# Fitting a minibinder to a proteic killer suppression protein

This site on the proteic killer suppression protein from Pseudonocardiaceae poses a problem of mixed chemistry. Leucines and methionines lie among acidic and basic side chains, so a binder must cover greasy surface while accommodating the charges beside it.

The target sequence is: MMEVSFASGQMARTCRSPAQMRRRWGRERAKKVQLRLDQMMAASTLAELMTLPQARCHQLGADRDEQFSLDLDGPYRLLVAVDDDPMLRRDDGGIDLERVTRLLVLEIDDTH

The starting minibinder, 63 residues long, is: ERQFFGAGNRPLEPKEAAELIIGNFLEALKDGGVSEEDIEEYLEAVKLLLKHVVKDEKRKAKQ

Predicted complex (target, then binder):
């Protein structure tokens, strides 16, 4: 199962407290965030997580190169990065998704 | 202050993770407003964990 860490103390404190999650994001978004965190822990690798149809987990580019997006409610997305150190790569230089087992939660983004 | 700061703990055993995720699902149901899609997504996560729980229990039984 994958290990999930948080990029900031604020995010970590919020996500460890259901009451704080609801206060910060509302009931619907808090439930989606918890669901995505649970799915991330349930999956063995990032490749397996990316097979879940409703999360629509996919790699980003440009200013968020090598970050990954998971759907929340409406236009909101949970952004994560690979936290494996060293990060394993395929021969083409891309991330070896089948070997990613550590994720870093970065933030929630509004894609409006 | 630094904001990029990992806070990971030792990974849970598969059975412990399954219990946690099921508990989170039950709490979401108690809060109300859980859609049929959310239920399906939690069940998918539980199915993944059950494979790991079964594999882990078979490993322990061989020891």
């Amino acid at each position: 199962m994958m290990e999930v860490s948080f990029a900031s103390g604020q995010m970590a404190r919020t996500c460890r407290s259901p009451a704080q999650m609801r206060r910060r994001w509302g009931r619907e978004r808090a439930k989606k965030v918890q669901l995505r965190l649970d799915q991330m822990m349930a999956a063995s690798t990032l490749a397996e997580l990316m097979t879940l149809p409703q999360a629509r987990c996919h790699q980003l580019g440009a200013d968020r190169d090598e970050q990954f997006s998971l759907d929340l409610d409406g236009p909101y997305r949970l952004l994560v990065a690979v936290d494996d150190d060293p990060m394993l790569r395929r021969d083409d230089g891309g991330i070896d998704l089948e070997r990613v087992t550590r994720l870093l939660v970065l933030e929630i983004d509004d894609t409006h | 202050e630094r904001q990029f700061f990992g806070a990971g703990n030792r990974p849970l055993e598969p059975k412990e993770a399954a219990e946690l995720i099921i508990g989170n699902f039950l709490e979401a149901l108690k809060d109300g407003g859980v859609s049929e899609e959310d239920i399906e997504e939690y069940l998918e996560a539980v199915k993944l964990l059950l494979k790991h729980v079964v594999k882990d229990e078979k490993r322990k039984a061989k020891q």

All structures and outcomes here are computed, and none has been confirmed by experiment.

## The second helix and the target's Gln39

If we introduce alanine 45 to lysine and leucine 48 to tyrosine, we see far looser predicted binding. In the starting design, these second-helix residues rest against the target, Ala45 on Gln39 and Leu48 on Ala42 and Glu48. The variant has no reliable pose, so crowding by the larger side chains is only an inference.

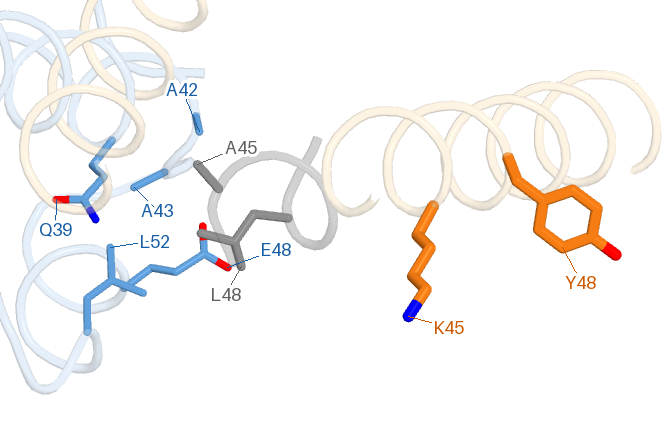
Leucine 48 to tyrosine and alanine 45 to lysine are overlaid on the earlier pose, with old side chains gray, new ones orange, and target residues, including Gln39, Ala42 and Glu48, blue. Only one of the repeated predictions is pictured each time, with dashes for its possible hydrogen bonds; the description keeps to bonds found in a majority of the models.

If I had to sum up the prediction for alanine 7 to serine with alanine 45 to arginine, it would be far worse. Again no dependable pose emerges. The binder's loop residue Ala7 has no lasting target contact, so suspicion falls on the long, positive side chain at 45, though neither trial isolates it.

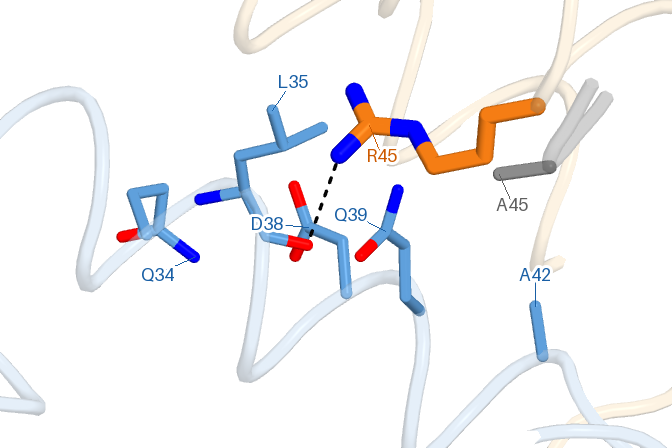
Alanine 45 to arginine is shown with target Asp38, Gln39 and Ala42.

It would seem that glutamate 41 to alanine leaves predicted affinity far higher. Glu41, on the binder's second helix, forms salt bridges with target Lys32 and Arg36 and a hydrogen bond with Gln39. Alanine gives these up but still nestles against target Leu35 and Gln54, while binder Asp38 gains packing against target Lys32 and Leu35. Plausibly, fitting a carboxylate here and stripping away its water costs more than its bonds repay. This becomes the best design so far.

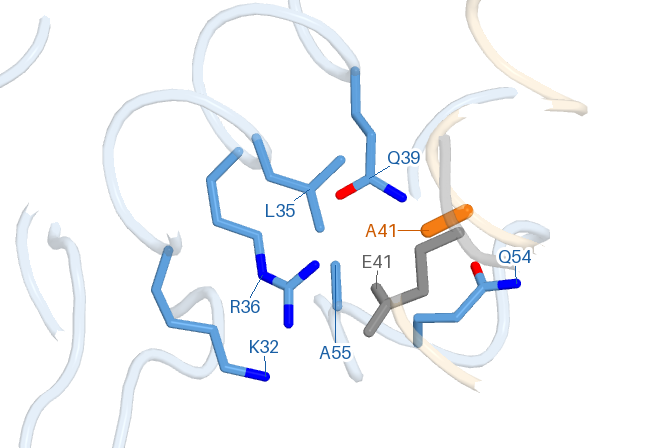
Glutamate 41 to alanine is shown among target Lys32, Leu35, Arg36, Gln39 and Gln54.

## The first helix and the basic edge

When you put alanine 17 to aspartate and aspartate 31 to leucine into this binder, predicted affinity falls steeply. On the first helix, Asp17 keeps target Met1 but loses Met41, and Leu31 forfeits salt bridges to target Arg27 and Lys31. A charge now faces methionines and a hydrocarbon faces charges; either mismatch could be responsible.

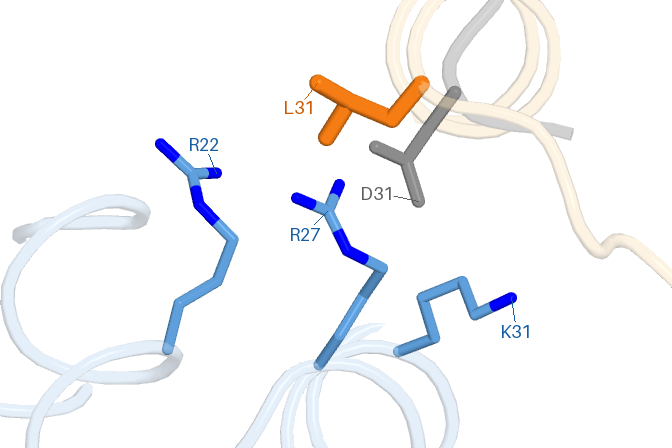
Aspartate 31 to leucine is shown near target Arg22, Arg27 and Lys31.

If we instead introduce aspartate 31 to threonine and glutamate 40 to lysine, modelled binding is about steady. Thr31 trades the salt bridges for a hydrogen bond to target Lys31, which suggests they are dispensable. Binder position 40 only grazes target Gln54 with either charge. Neither replacement is kept.

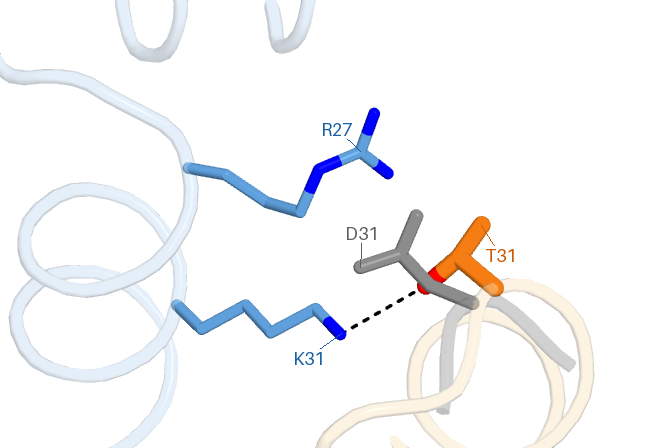
Aspartate 31 to threonine is shown beside target Arg27 and Lys31.

## The packing face of the paired helices

My summary of isoleucine 21 to asparagine with tyrosine 42 to valine is far worse predicted binding. Ile21 ordinarily covers target Asp38 and Met41, and Tyr42 covers target Leu35 and Asp38. Shrinking both probably removes support from each helix, but the variant cannot be placed with confidence.

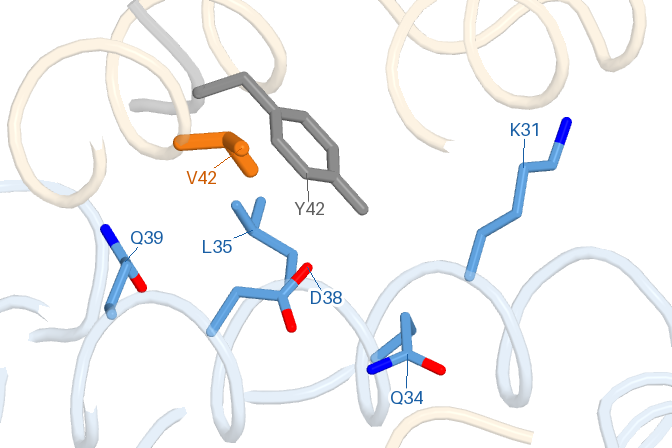
Tyrosine 42 to valine is overlaid on the earlier pose near target Gln34, Leu35 and Asp38.

Glutamate 40 to valine with leucine 49 to isoleucine appears to leave computed affinity higher. Ile49 reaches target Met1 as well as Ala42, and binder His52 gains a hydrogen bond to that methionine's backbone. Val40 still only brushes target Gln54. The contacts point toward position 49, although the credit cannot be separated, and both replacements join Ala41 in the best design so far.

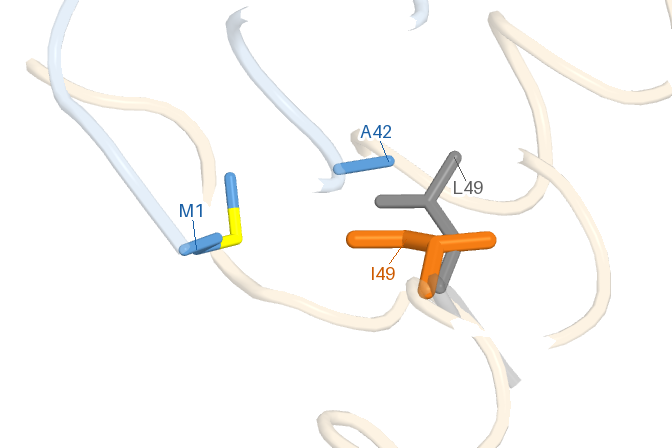
Leucine 49 to isoleucine is shown with target Met1 and Ala42.

Put in proline 14 to alanine and alanine 41 to isoleucine, and expected affinity drops sharply. Beforehand, Pro14 touches target Met1 and Ala41 sits against target Leu35 and Gln54; afterward, there is no trustworthy pose. Limited room at 41 would explain both isoleucine and glutamate, though losing the proline may also matter.

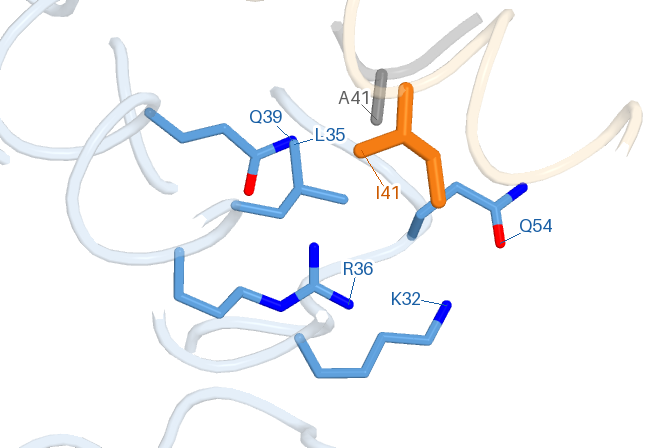
Alanine 41 to isoleucine is shown with target Leu35, Gln39 and Gln54.

With alanine 17 to isoleucine and isoleucine 21 to valine, we see looser modelled binding. Ile17 loses target Met41, which binder Leu20 picks up, and the shorter Val21 keeps target Asp38 but loses Ala42. Moving bulk along the first helix seems to spoil its fit.

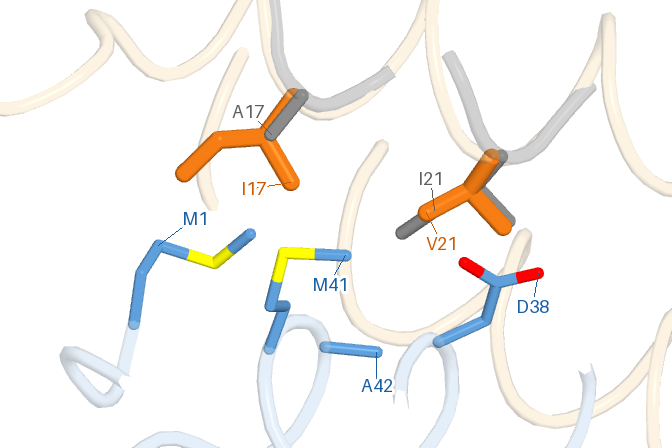
Isoleucine 21 to valine and alanine 17 to isoleucine are shown against target Met1, Asp38, Met41 and Ala42.

## The loops and their neighbors

In a word, the prediction for leucine 12 to valine with aspartate 38 to serine is neutral. The binder's loop residue 12 lets go of target Met41, while Ser38 loses the salt bridge to target Lys32 and most contact with Leu35. These interactions appear to contribute little, and neither replacement is carried forward.

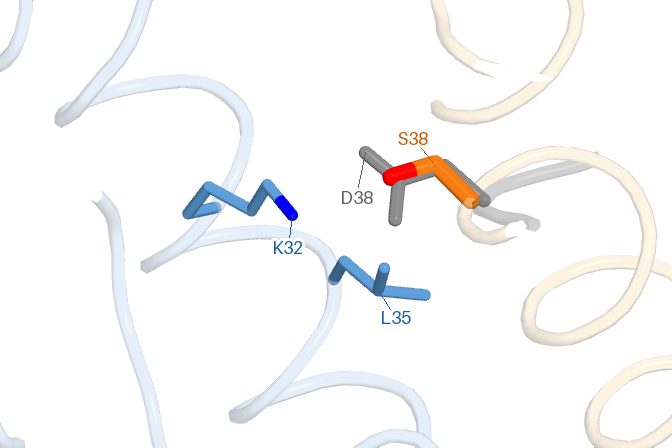
The binder's aspartate 38 to serine is shown beside target Lys32 and Leu35.

It would seem that phenylalanine 5 to tyrosine with glycine 33 to asparagine leaves predicted affinity higher. Tyr5 preserves a backbone hydrogen bond with target Val4 and the ring's contacts with Val4, Phe6, Leu37 and Met41, while adding hydrogen bonds to target Gln34 and Asp38. A hydroxyl suits this greasy pocket with its polar rim. Between the binder's helices, Asn33 adds a hydrogen bond to target Glu28, where glycine only skimmed Lys31. Either could help, and both enter the best design so far.

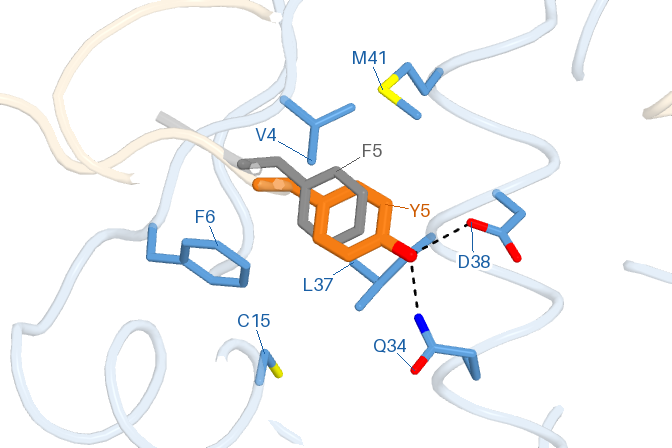
Phenylalanine 5 to tyrosine is shown among target Val4, Phe6, Gln34, Leu37, Asp38 and Met41.

## Around the target's Met41 and Asp38

When you put alanine 17 to valine into that design, computed affinity falls. Valine still touches target Met1 and Met41, but binder Ile21 loses Met41, and binder Ile49 and His52 lose their contacts with target Ala42. I infer that even modest bulk at 17 unseats the helices.

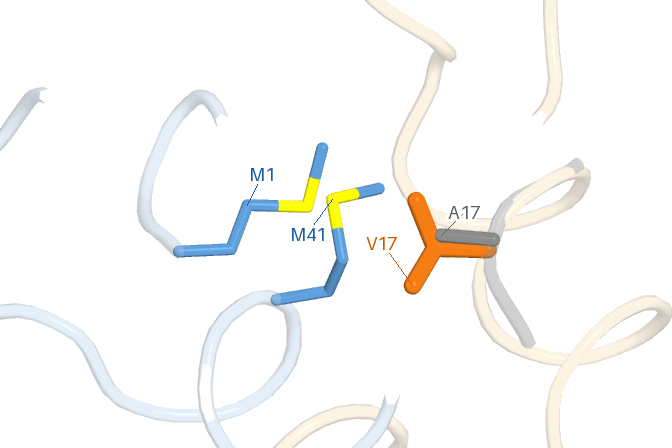
Alanine 17 to valine is shown with target Met1 and Met41.

If we introduce tyrosine 42 to tryptophan, predicted binding stays roughly level. The indole retains target Leu35, reaches Gln34 and donates a hydrogen bond to the target's Asp38. There seems to be room for a larger ring, but the added contacts bring no clear benefit, so Tyr42 stays.

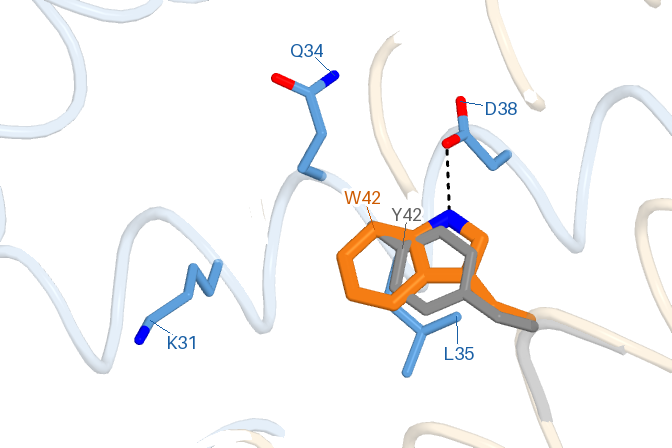
Tyrosine 42 to tryptophan is shown near target Gln34, Leu35 and Asp38.

For proline 11 to arginine with alanine 17 to isoleucine, the computed verdict is worse. In the binder's loop, Arg11 turns a packing contact with target Glu3 into a salt bridge. Ile17 touches both target methionines, yet binder Leu12 and Ile21 lose target Met41, and Ile49 loses target Ala42. The resemblance to the valine trial implicates position 17.

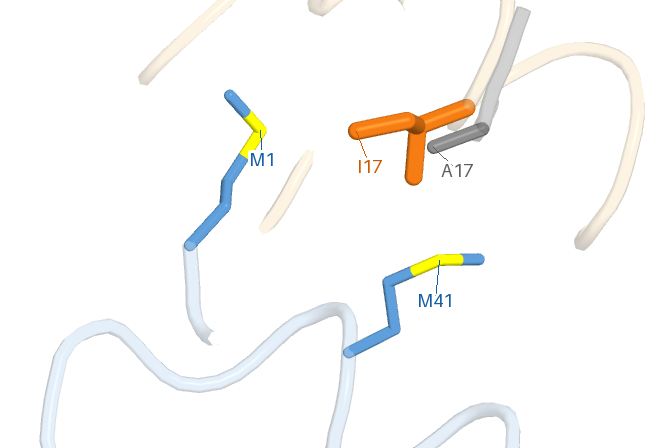
Alanine 17 to isoleucine is shown beside target Met1 and Met41.

## From the target's strand edge to its helical face

Arginine 2 to proline seems to leave modelled affinity where it was. Arg2 lies against target Ser5 and pairs with Asp83, but also sits near the target's positive Arg102. Proline makes no persistent contact, so perhaps the lost attraction and repulsion cancel. The binder keeps Arg2.

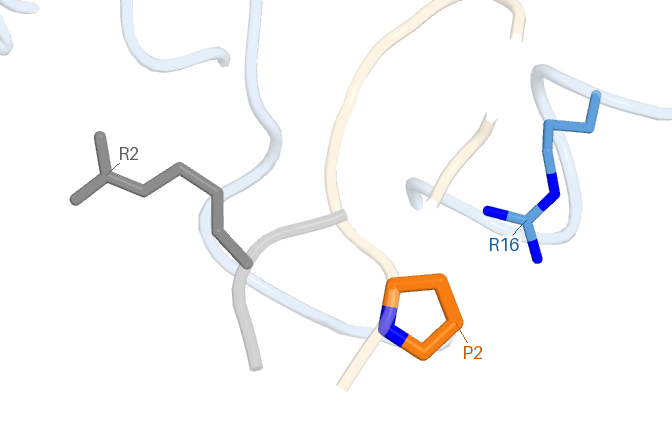
Arginine 2 to proline is shown with target Arg16, the old binder overlaid on the new pose.

Put in isoleucine 21 to histidine and valine 40 to glycine, and predicted affinity holds. His21 loses target Met41 but hydrogen-bonds to target Asp38, possibly a fair exchange, while position 40 remains at the fringe of target Gln54. Neither replacement is retained.

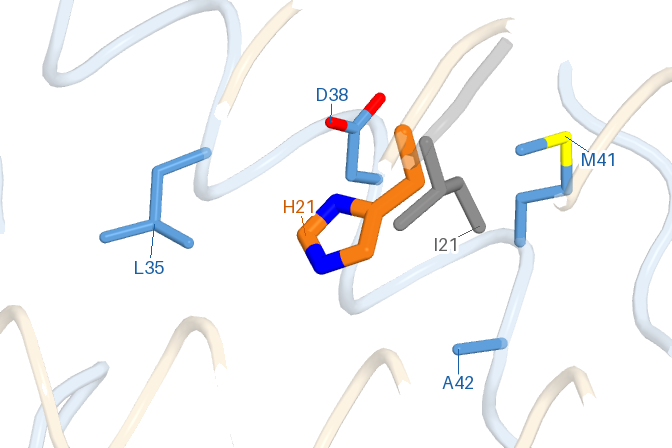
Isoleucine 21 to histidine is shown near target Asp38 and Met41.

If we introduce asparagine 24 to arginine, we see looser computed binding. Asn24, on the first helix, lies against target Gln34 and Asp38 and hydrogen-bonds to the latter. Arginine makes a salt bridge there, but binder Tyr5 loses its bond to target Gln34, and binder Asp31 its bridge to target Arg27. The long side chain may disturb more than it contributes.

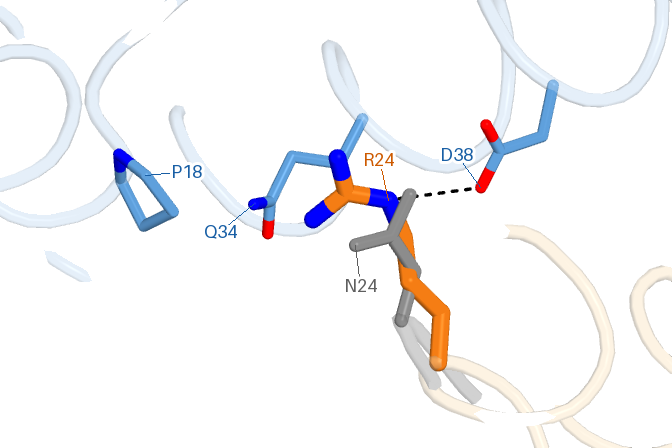
Asparagine 24 to arginine is shown with target Pro18, Gln34 and Asp38.

I would sum up tyrosine 5 to tryptophan with isoleucine 49 to tryptophan as far worse in the prediction. Trp5 touches more of the pocket, including target Cys15, but loses the hydrogen bond to Gln34. Trp49 scarcely meets target Met1 and Ala42, and binder Pro14 also loses Met1. Poor fit at 49 is a reasonable guess, though either ring could be responsible.

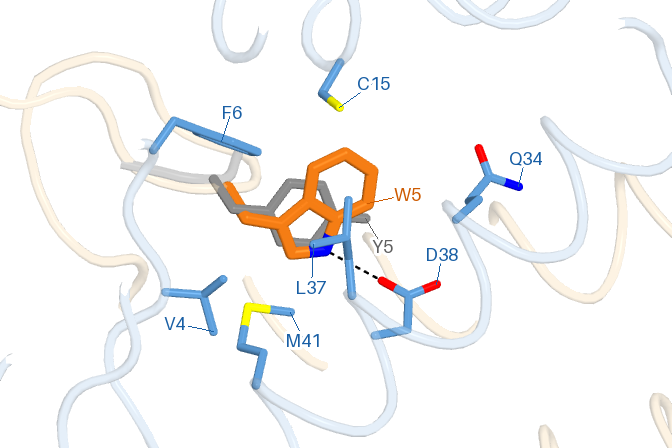
Tyrosine 5 to tryptophan is shown among target Val4, Phe6, Cys15, Gln34 and Asp38.

## The interface as a whole

The best design overall carries Tyr5, Asn33, Val40, Ala41 and Ile49. It is predicted to bind far better than the start, with a confidently modelled interface.

Its sequence is: ERQFYGAGNRPLEPKEAAELIIGNFLEALKDGNVSEEDIVAYLEAVKLILKHVVKDEKRKAKQ

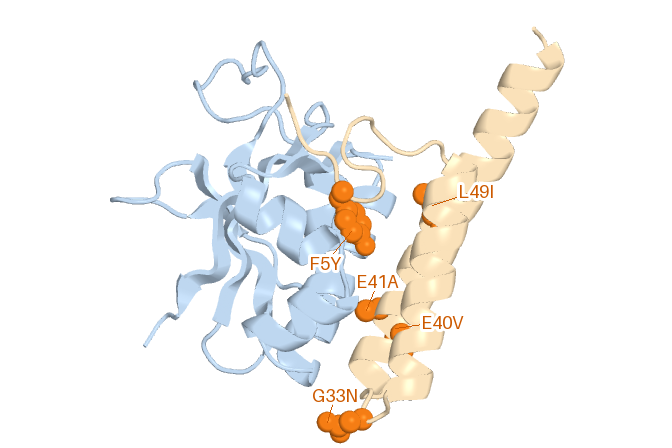
The final complex has the target in pale blue and the binder in pale orange, with side chains that differ from the start as orange spheres.

The predictions favor small side chains where the binder's helices approach the target closely: alanine at 17 and 41, each supported by a single replacement, and probably at 45. Around them, they favor Ile49 against target Met1 and Ala42, an aromatic residue at 42 over target Leu35, and compact, polar Asn24 beside target Asp38. Position 21 appears to accept isoleucine or histidine. In the loops, the favored pair is Tyr5, which combines backbone pairing, ring packing and hydrogen bonds, and Asn33, which reaches target Glu28.

Binder positions 2, 12, 38 and 40 look tolerant, and 31 accepts a polar substitute. The predictions argue against bulk or charge at the close-fitting alanines, shrinking 21 and 42 together, and paired tryptophans at 5 and 49. They also caution against choosing a residue for its salt bridge alone, since both Glu41 and Arg24 make them and fare worse than smaller, neutral residues.